# Designing a nanobody against a TusA family protein

The target is a sulfurtransferase TusA family protein from Actinomycetes. The site of interest centres on a beta strand near its N-terminus.

Target sequence: MADVVIDCLGEFCPMPVIKLNKAVEKAAPGTTIEILSDDEGSKVDIPVWCRMRGQELVSQEARDGGWAFVVKVA

The binder is a 126-residue nanobody (VHH), numbered sequentially along its chain and not by an antibody scheme.

Starting sequence: EVQLVESGGGLVQPGGSLRLSCAASGRGFSTYHMAWFRQAPGQEREFVAGIHRTGGSPLYADSVRGRFTNSRDNSKNTLYLQMNSLRAEDTAVYYCAAIKSTILDKNKAEEDADYWGQGTLVTVSS

Predicted complex (target, then binder):
């Protein structure tokens, strides 16, 4: 169960990563963020961003018309 | 630009169930994230549940998780809250709210809410 949901459906690179970064900067450690994207680039960009920034990618699941990525703030 | 009216409140015994509705009029219901709040006498208003504009990704306050189910029907411009296993501490005025922001954060939803209903009273008493 996420604490924050970021709606990026219909948005293209780099907007999903920008919004994720902004949300992580404001969040306390342990916060779970679900980001919703239908941009194909997000399937690479979000996991890469998590690895580069030391954030935990908890899950990535297919949803209607896109993907839901769950990130736990370190 | 959306107007919200809650209904379905009433008196119920502990352990009972109620289903609240929030009817939206005006434009663009399907573009808003939606949330339920409640305010008990003498308390600050608190987040109860939220839901993404498409009807997915529900969020819940810890106090209601597993007992309440938030849902929406965009074809009817209506938001629902199914409340099961009601307890005395669930007694409150329940409000629905519409949120334009692309972020639905249970800790900021009240601040981010753009439109509010007038509320419906739920009383849980033996």
């Amino acid at each position: 169960m996420a604490d924050v949901v970021i709606d990026c459906l219909g948005e293209f690179c780099p907007m999903p990563v920008i919004k994720l970064n902004k949300a992580v900067e404001k969040a306390a450690p342990g916060t779970t963020i679900e980001i919703l994207s239908d941009d194909e680039g997000s399937k690479v960009d979000i996991p890469v961003w998590c690895r580069m920034r030391g954030q935990e990618l908890v899950s990535q699941e297919a949803r209607d018309g896109g993907w839901a990525f769950v990130v736990k703030v370190a | 630009e959306v107007q919200l009216v809650e209904s379905g409140g009433g008196l119920v015994q502990p352990g009972g169930s109620l289903r609240l509705s929030c009817a939206a009029s005006g434009r663009g219901f399907s573009t808003y994230h939606m949330a339920w709040f409640r305010q008990a006498p003498g308390q600050e208003r608190e987040f109860v549940a939220g839901i993404h504009r498409t009807g997915g990704s529900p969020l819940y306050a810890d106090s209601v998780r597993g007992r309440f189910t938030n849902s929406r029907d965009n074809s009817k411009n209506t938001l629902y809250l199914q409340m099961n296993s009601l307890r005395a501490e669930d007694t409150a005025v329940y409000y629905c709210a519409a949120i334009k922001s692309t972020i639905l954060d249970k800790n900021k939803a009240e601040e981010d809410a753009d439109y509010w209903g007038q509320g419906t009273l739920v009383t849980v008493s033996s």

The target's site includes the strand residues Val4 to Asp7, Glu34, Leu36 and Arg63, the loop residues Met1 to Asp3, Cys8, Leu9 and Glu11, and Lys26 in a helix.

All structures and binding outcomes here are computed, not measured. Each trial makes one substitution in the template, the best design so far, and is judged against it. The first template is the starting design, which has no reliably predicted position on the target.

## The CDR2 loop

Is the L59F variant, altered in CDR2, a weaker or stronger partner for the target?

Weaker, the prediction suggests. Neither the template nor the variant docks convincingly, so no contact can be blamed for the cost of trading leucine for an aromatic ring. The binder keeps Leu59.

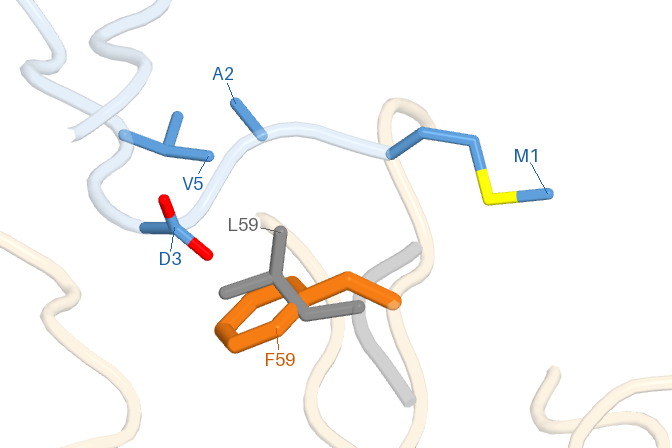
L59F near the target's Met1, Asp3 and Val5, with the old side chain in gray, the new one in orange and target residues in blue. Here and below, any dashes link polar atoms that lie close in one sampled model; the text goes by what most predictions agree on, which may be fewer bonds.

After L59N, at the same position, does the binder bind more or less avidly?

Less avidly, by prediction. Its placement remains uncertain. Since both a larger aromatic and a polar amide fare worse, the position may prefer a medium-sized aliphatic side chain. Leu59 stays.

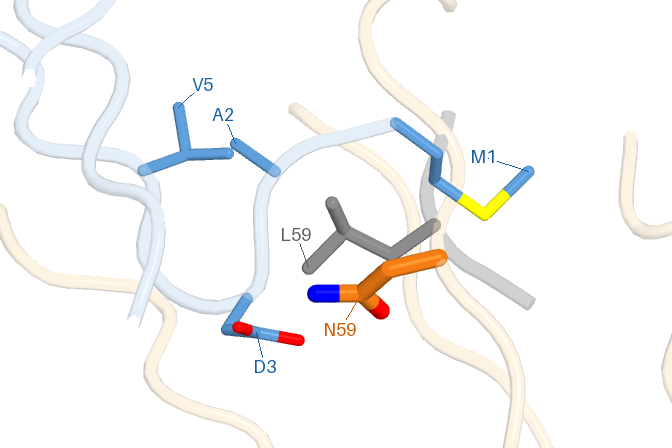
L59N beside the target's Met1, Ala2, Asp3 and Val5.

What happens to binding in the T54W variant, also in CDR2?

It is expected to go down. Tryptophan adds a large ring system where there was a small polar side chain, but with no dependable arrangement for either design, the cause is unclear. The template retains Thr54.

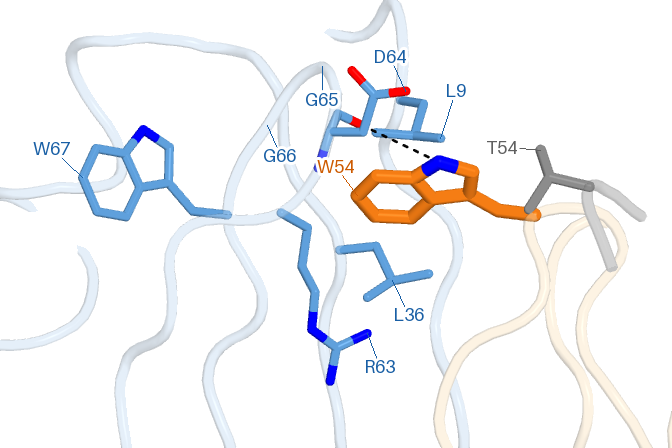
T54W with the target's Leu9, Leu36, Arg63, Asp64 and Trp67.

If we make P58V in CDR2, do we lose affinity?

No, we gain predicted affinity. The binder now takes up a defined position, in which its Val58 only grazes the target's Met1. That seems too little to explain the gain. More plausibly, removing proline's backbone constraint lets neighbouring residues settle against the target. P58V enters the template.

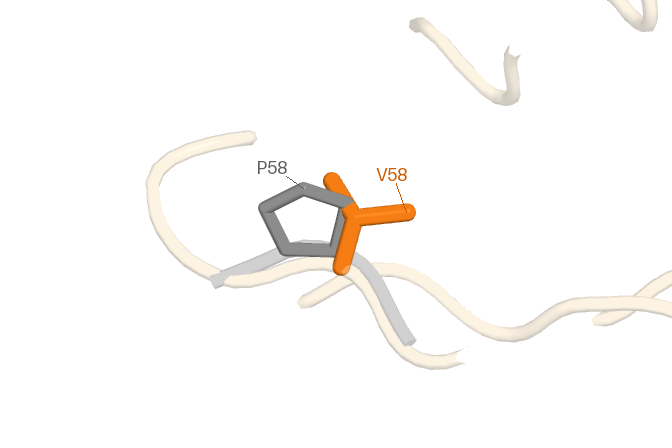
P58V, with no target residue near enough to be drawn.

## CDR3 and CDR2 along the target's first strand

Is D105Y, in CDR3, a good or bad idea for binding?

A bad idea, as modelled binding drops. The binder's Asp105 rests against the target's Val4. Tyrosine might seem a natural partner for valine, yet the variant loses its defined placement. The ring may be too bulky, or the acidic group may help shape the loop. Asp105 is kept.

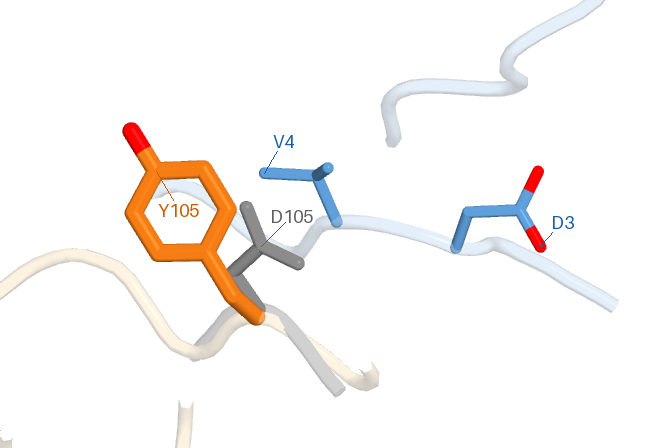
D105Y next to the target's Asp3 and Val4.

Is S57A, in CDR2, expected to be affinity-enhancing or affinity-reducing?

It is expected to be reducing. The binder's Ser57 lies against the target's Val5 and hydrogen-bonds to its Glu34 and Arg63. A hydroxyl can both donate and accept hydrogen bonds, which suits this acid and base. Alanine lacks that group, which is probably why the docking becomes uncertain. Ser57 remains.

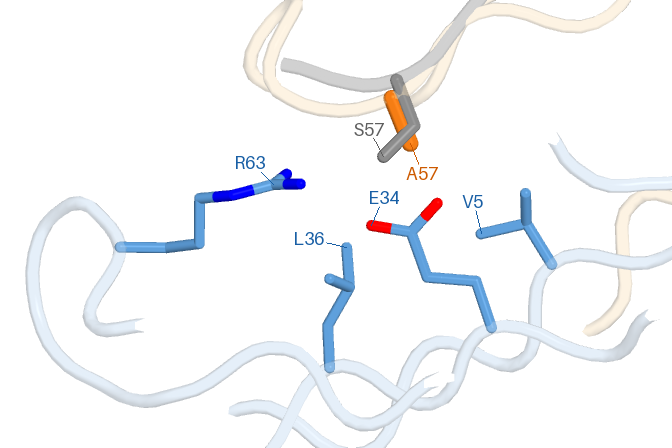
S57A among the target's Val5, Glu34, Leu36 and Arg63.

Is the T102R variant, altered in CDR3, a weaker or stronger partner?

Stronger, according to the prediction. The binder's Thr102 touches the target's Asp7, pairs with it backbone to backbone, and hydrogen-bonds to the target's Lys19. Arginine gives up the Lys19 bond but keeps the Asp7 contacts, adding a salt bridge to Asp7 and hydrogen bonds to the backbone of Asp7 and Leu9.

Its long, positive side chain seems well matched to an acid flanked by available backbone carbonyls. The gain comes even though the binder's Ile103 stops packing against the target's Ile6. T102R is carried forward.

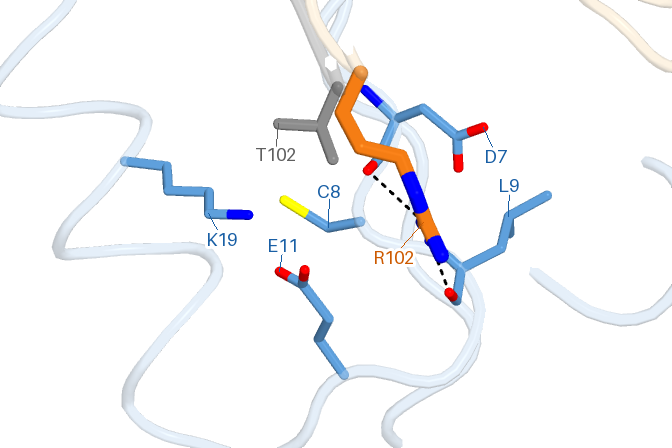
T102R with the target's Asp7, Cys8, Leu9, Glu11 and Lys19.

After L104T in CDR3, does the binder bind more or less avidly?

Much less avidly, the calculation indicates. The binder's Leu104 forms a main-chain hydrogen bond with the target's Val5. Threonine could make the same bond in principle, but the variant has no trustworthy placement. Leucine's larger, nonpolar side chain may help hold the loop in shape for pairing. The template keeps Leu104.

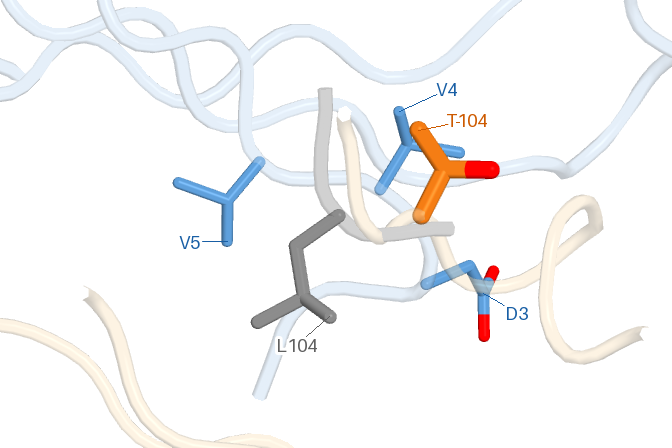
L104T, laid onto the earlier design's pose, beside the target's Asp3, Val4 and Val5.

What happens to binding in the R53K variant, in CDR2?

It is predicted to fall sharply. The binder's Arg53 forms a salt bridge with the target's Asp7, and so does lysine. Meanwhile, the binder's Arg102 now touches the target's Glu11 and comes close to its Lys19, a like charge. That repulsion may contribute, as may the loss of arginine's broad guanidinium group, though the contacts do not fully explain so large a drop. Arg53 stays.

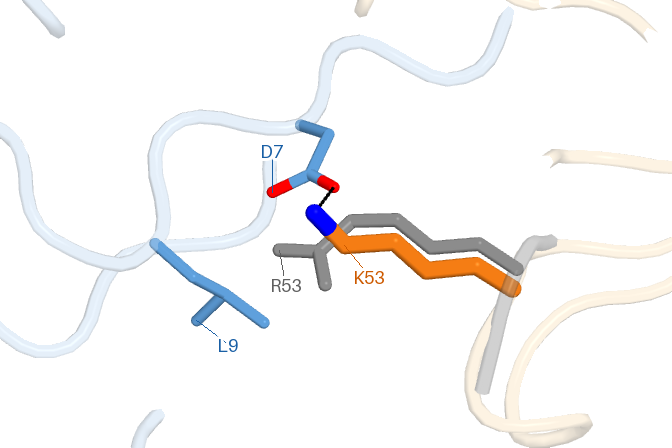
R53K near the target's Asp7 and Leu9.

If we make S57G in CDR2, do we lose affinity?

Yes, predicted affinity falls steeply. Glycine offers neither the hydroxyl that engages the target's Glu34 and Arg63 nor a side chain to lay against Val5, and the binder no longer docks reliably. Together with the alanine result, this suggests that the hydroxyl matters, with lost packing or added flexibility perhaps compounding the damage. Ser57 is retained.

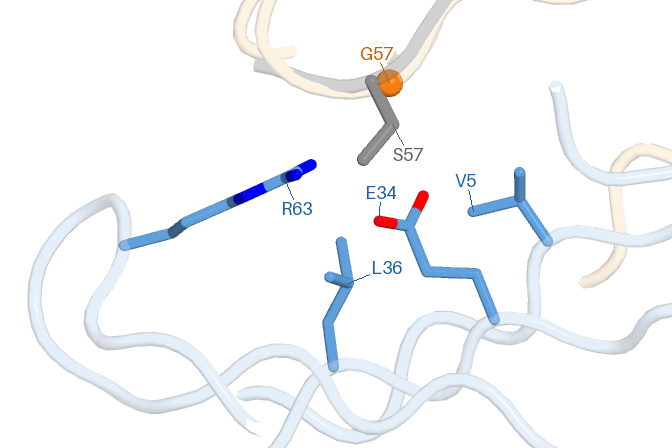
S57G among the target's Val5, Glu34, Leu36 and Arg63.

Is I103V, in CDR3, a good or bad idea for binding?

Neither, really, as computed binding holds about steady. The binder's Ile103 only brushes the target's Val4 and Val5, and valine brushes these and Ile6. Elsewhere, the binder's Thr54 gains a hydrogen bond to the target's Asp64, with no evident benefit. Such light contact probably makes one carbon dispensable. The template keeps Ile103.

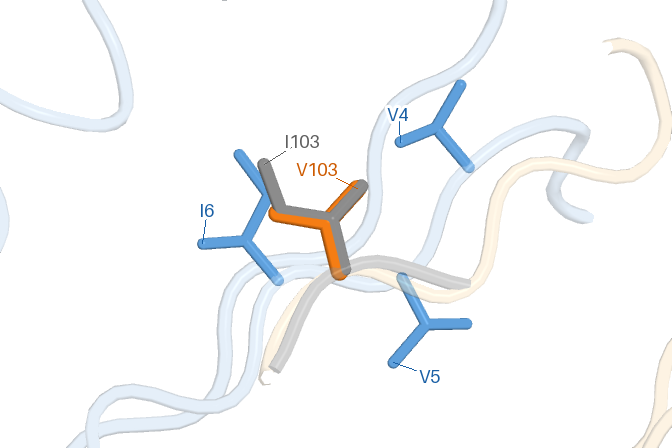
I103V alongside the target's Val4, Val5 and Ile6.

## The flanks of the site

Is G56Y, in CDR2, expected to be affinity-enhancing or affinity-reducing?

It is expected to be reducing. The backbone of the binder's Gly56 hydrogen-bonds to the target's Arg63. Tyrosine preserves that bond and adds packing and hydrogen bonding with the target's Asp64, while the binder's Lys108 moves near the target's Lys26. The added contacts do not account for a loss. One possibility is that the loop needs a backbone shape that glycine adopts more easily. Gly56 stays.

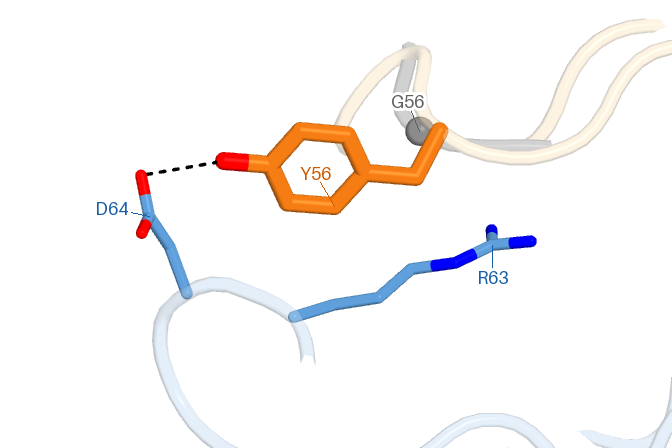
G56Y with the target's Arg63 and Asp64.

Is the D105F variant, altered in CDR3, a weaker or stronger partner?

Far weaker, it appears from the model. With phenylalanine replacing the aspartate that leans on the target's Val4, the binder's position becomes uncertain. Both aromatics tried here fare worse, suggesting that a small or acidic residue suits this spot despite its hydrophobic neighbour. Asp105 remains.

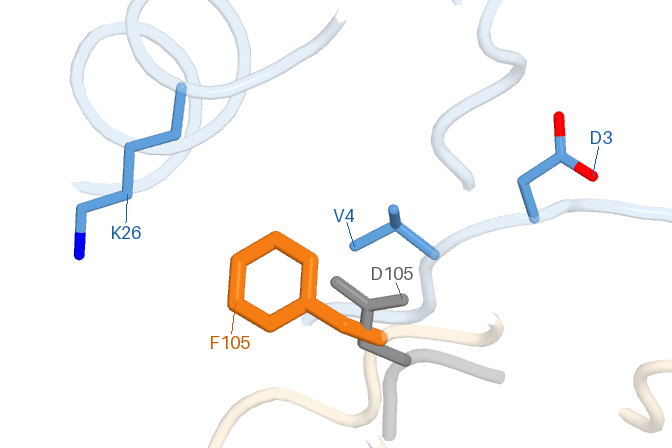
D105F near the target's Asp3, Val4 and Lys26.

## Around the target's Asp7 and Asp3

After H33N in CDR1, does the binder bind more or less avidly?

Much more avidly, by prediction. The binder's His33 presses against the target's Asp7, whereas asparagine makes no lasting contact with the target. The binder's Lys108 also approaches the target's Lys26, a pairing of like charges that is unlikely to help. The contacts therefore do not explain the gain. Perhaps the smaller residue relieves crowding around Asp7, which the binder's Arg53 and Arg102 also engage. H33N joins the template.

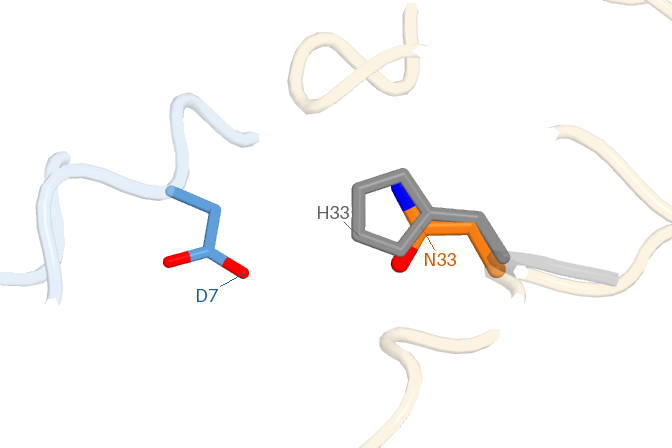
H33N beside the target's Asp7.

What happens to binding in the K106H variant, in CDR3?

It is expected to drop a great deal. The binder's Lys106 packs against the target's Asp3, pairs with its backbone and forms a salt bridge to it. Histidine, shorter and mostly uncharged at neutral pH, keeps the packing and backbone bond but loses the salt bridge, the likely cause. The binder's Lys108 moves away from the target's Lys26, which does not make up for it. Lys106 is kept.

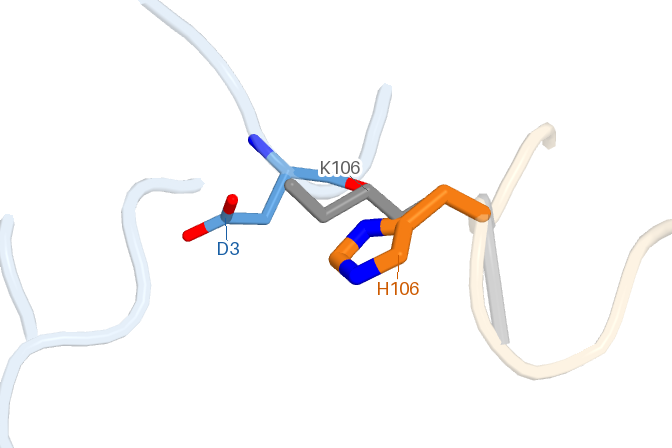
K106H next to the target's Asp3.

If we make R102G in CDR3, do we lose affinity?

Yes, modelled affinity falls. Glycine retains only the main-chain pairing with the target's Asp7. The packing, the salt bridge and the additional hydrogen bonds to the backbone of Asp7 and Leu9 disappear. Since arginine outperforms both threonine and glycine, its reach and charge probably supply the advantage. Arg102 stays.

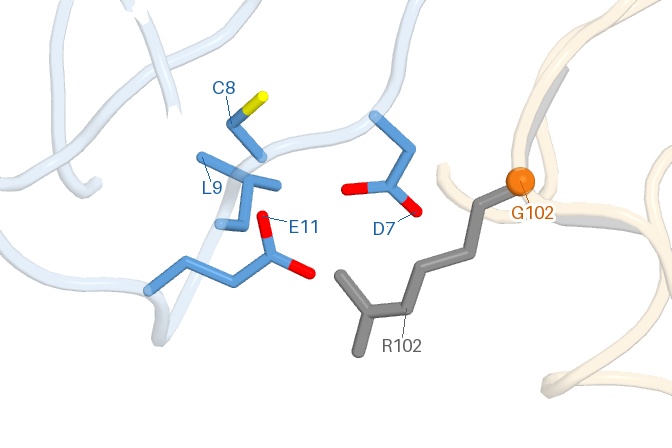
R102G with the target's Asp7, Cys8, Leu9 and Glu11.

## What the target wants from a binder

The best design carries P58V, T102R and H33N. It is predicted to bind far better than the starting design, with a confidently modelled interface.

Final sequence: EVQLVESGGGLVQPGGSLRLSCAASGRGFSTYNMAWFRQAPGQEREFVAGIHRTGGSVLYADSVRGRFTNSRDNSKNTLYLQMNSLRAEDTAVYYCAAIKSRILDKNKAEEDADYWGQGTLVTVSS

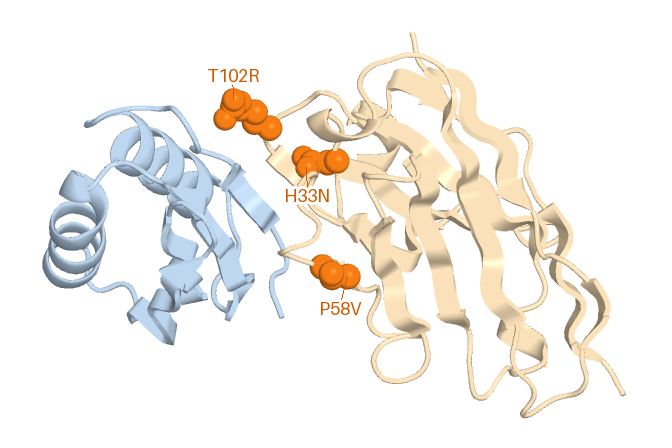
The final complex, with the target in pale blue, the binder in pale orange and the side chains that differ from the start as orange spheres.

The predictions favor a CDR3 that pairs with the target's first strand backbone to backbone, with the binder's Arg102, Leu104 and Lys106 meeting the target's Asp7, Val5 and Asp3. They also favor long, positive side chains at those acids: Arg53 and Arg102 for Asp7, and Lys106 for Asp3. At binder position 53, lysine is a poor stand-in for arginine.

In the binder's CDR2, they favor a serine hydroxyl at 57 for the target's Glu34 and Arg63, glycine at 56, valine over proline at 58, and leucine at 59, which in the final model rests on the target's Val5. The binder's His52 contacts the target's Asp7 and Leu36, and its framework residues Tyr60 and Arg65 lie against the target's Met1, though no trial tests these.

Elsewhere in the binder, asparagine is preferred to histidine at 33, and position 103 accepts isoleucine or valine. The predictions argue against the aromatics tried at 54, 56, 59 and 105, against threonine at 104, and against removing the hydroxyl at 57 or the positive charge at 102 or 106.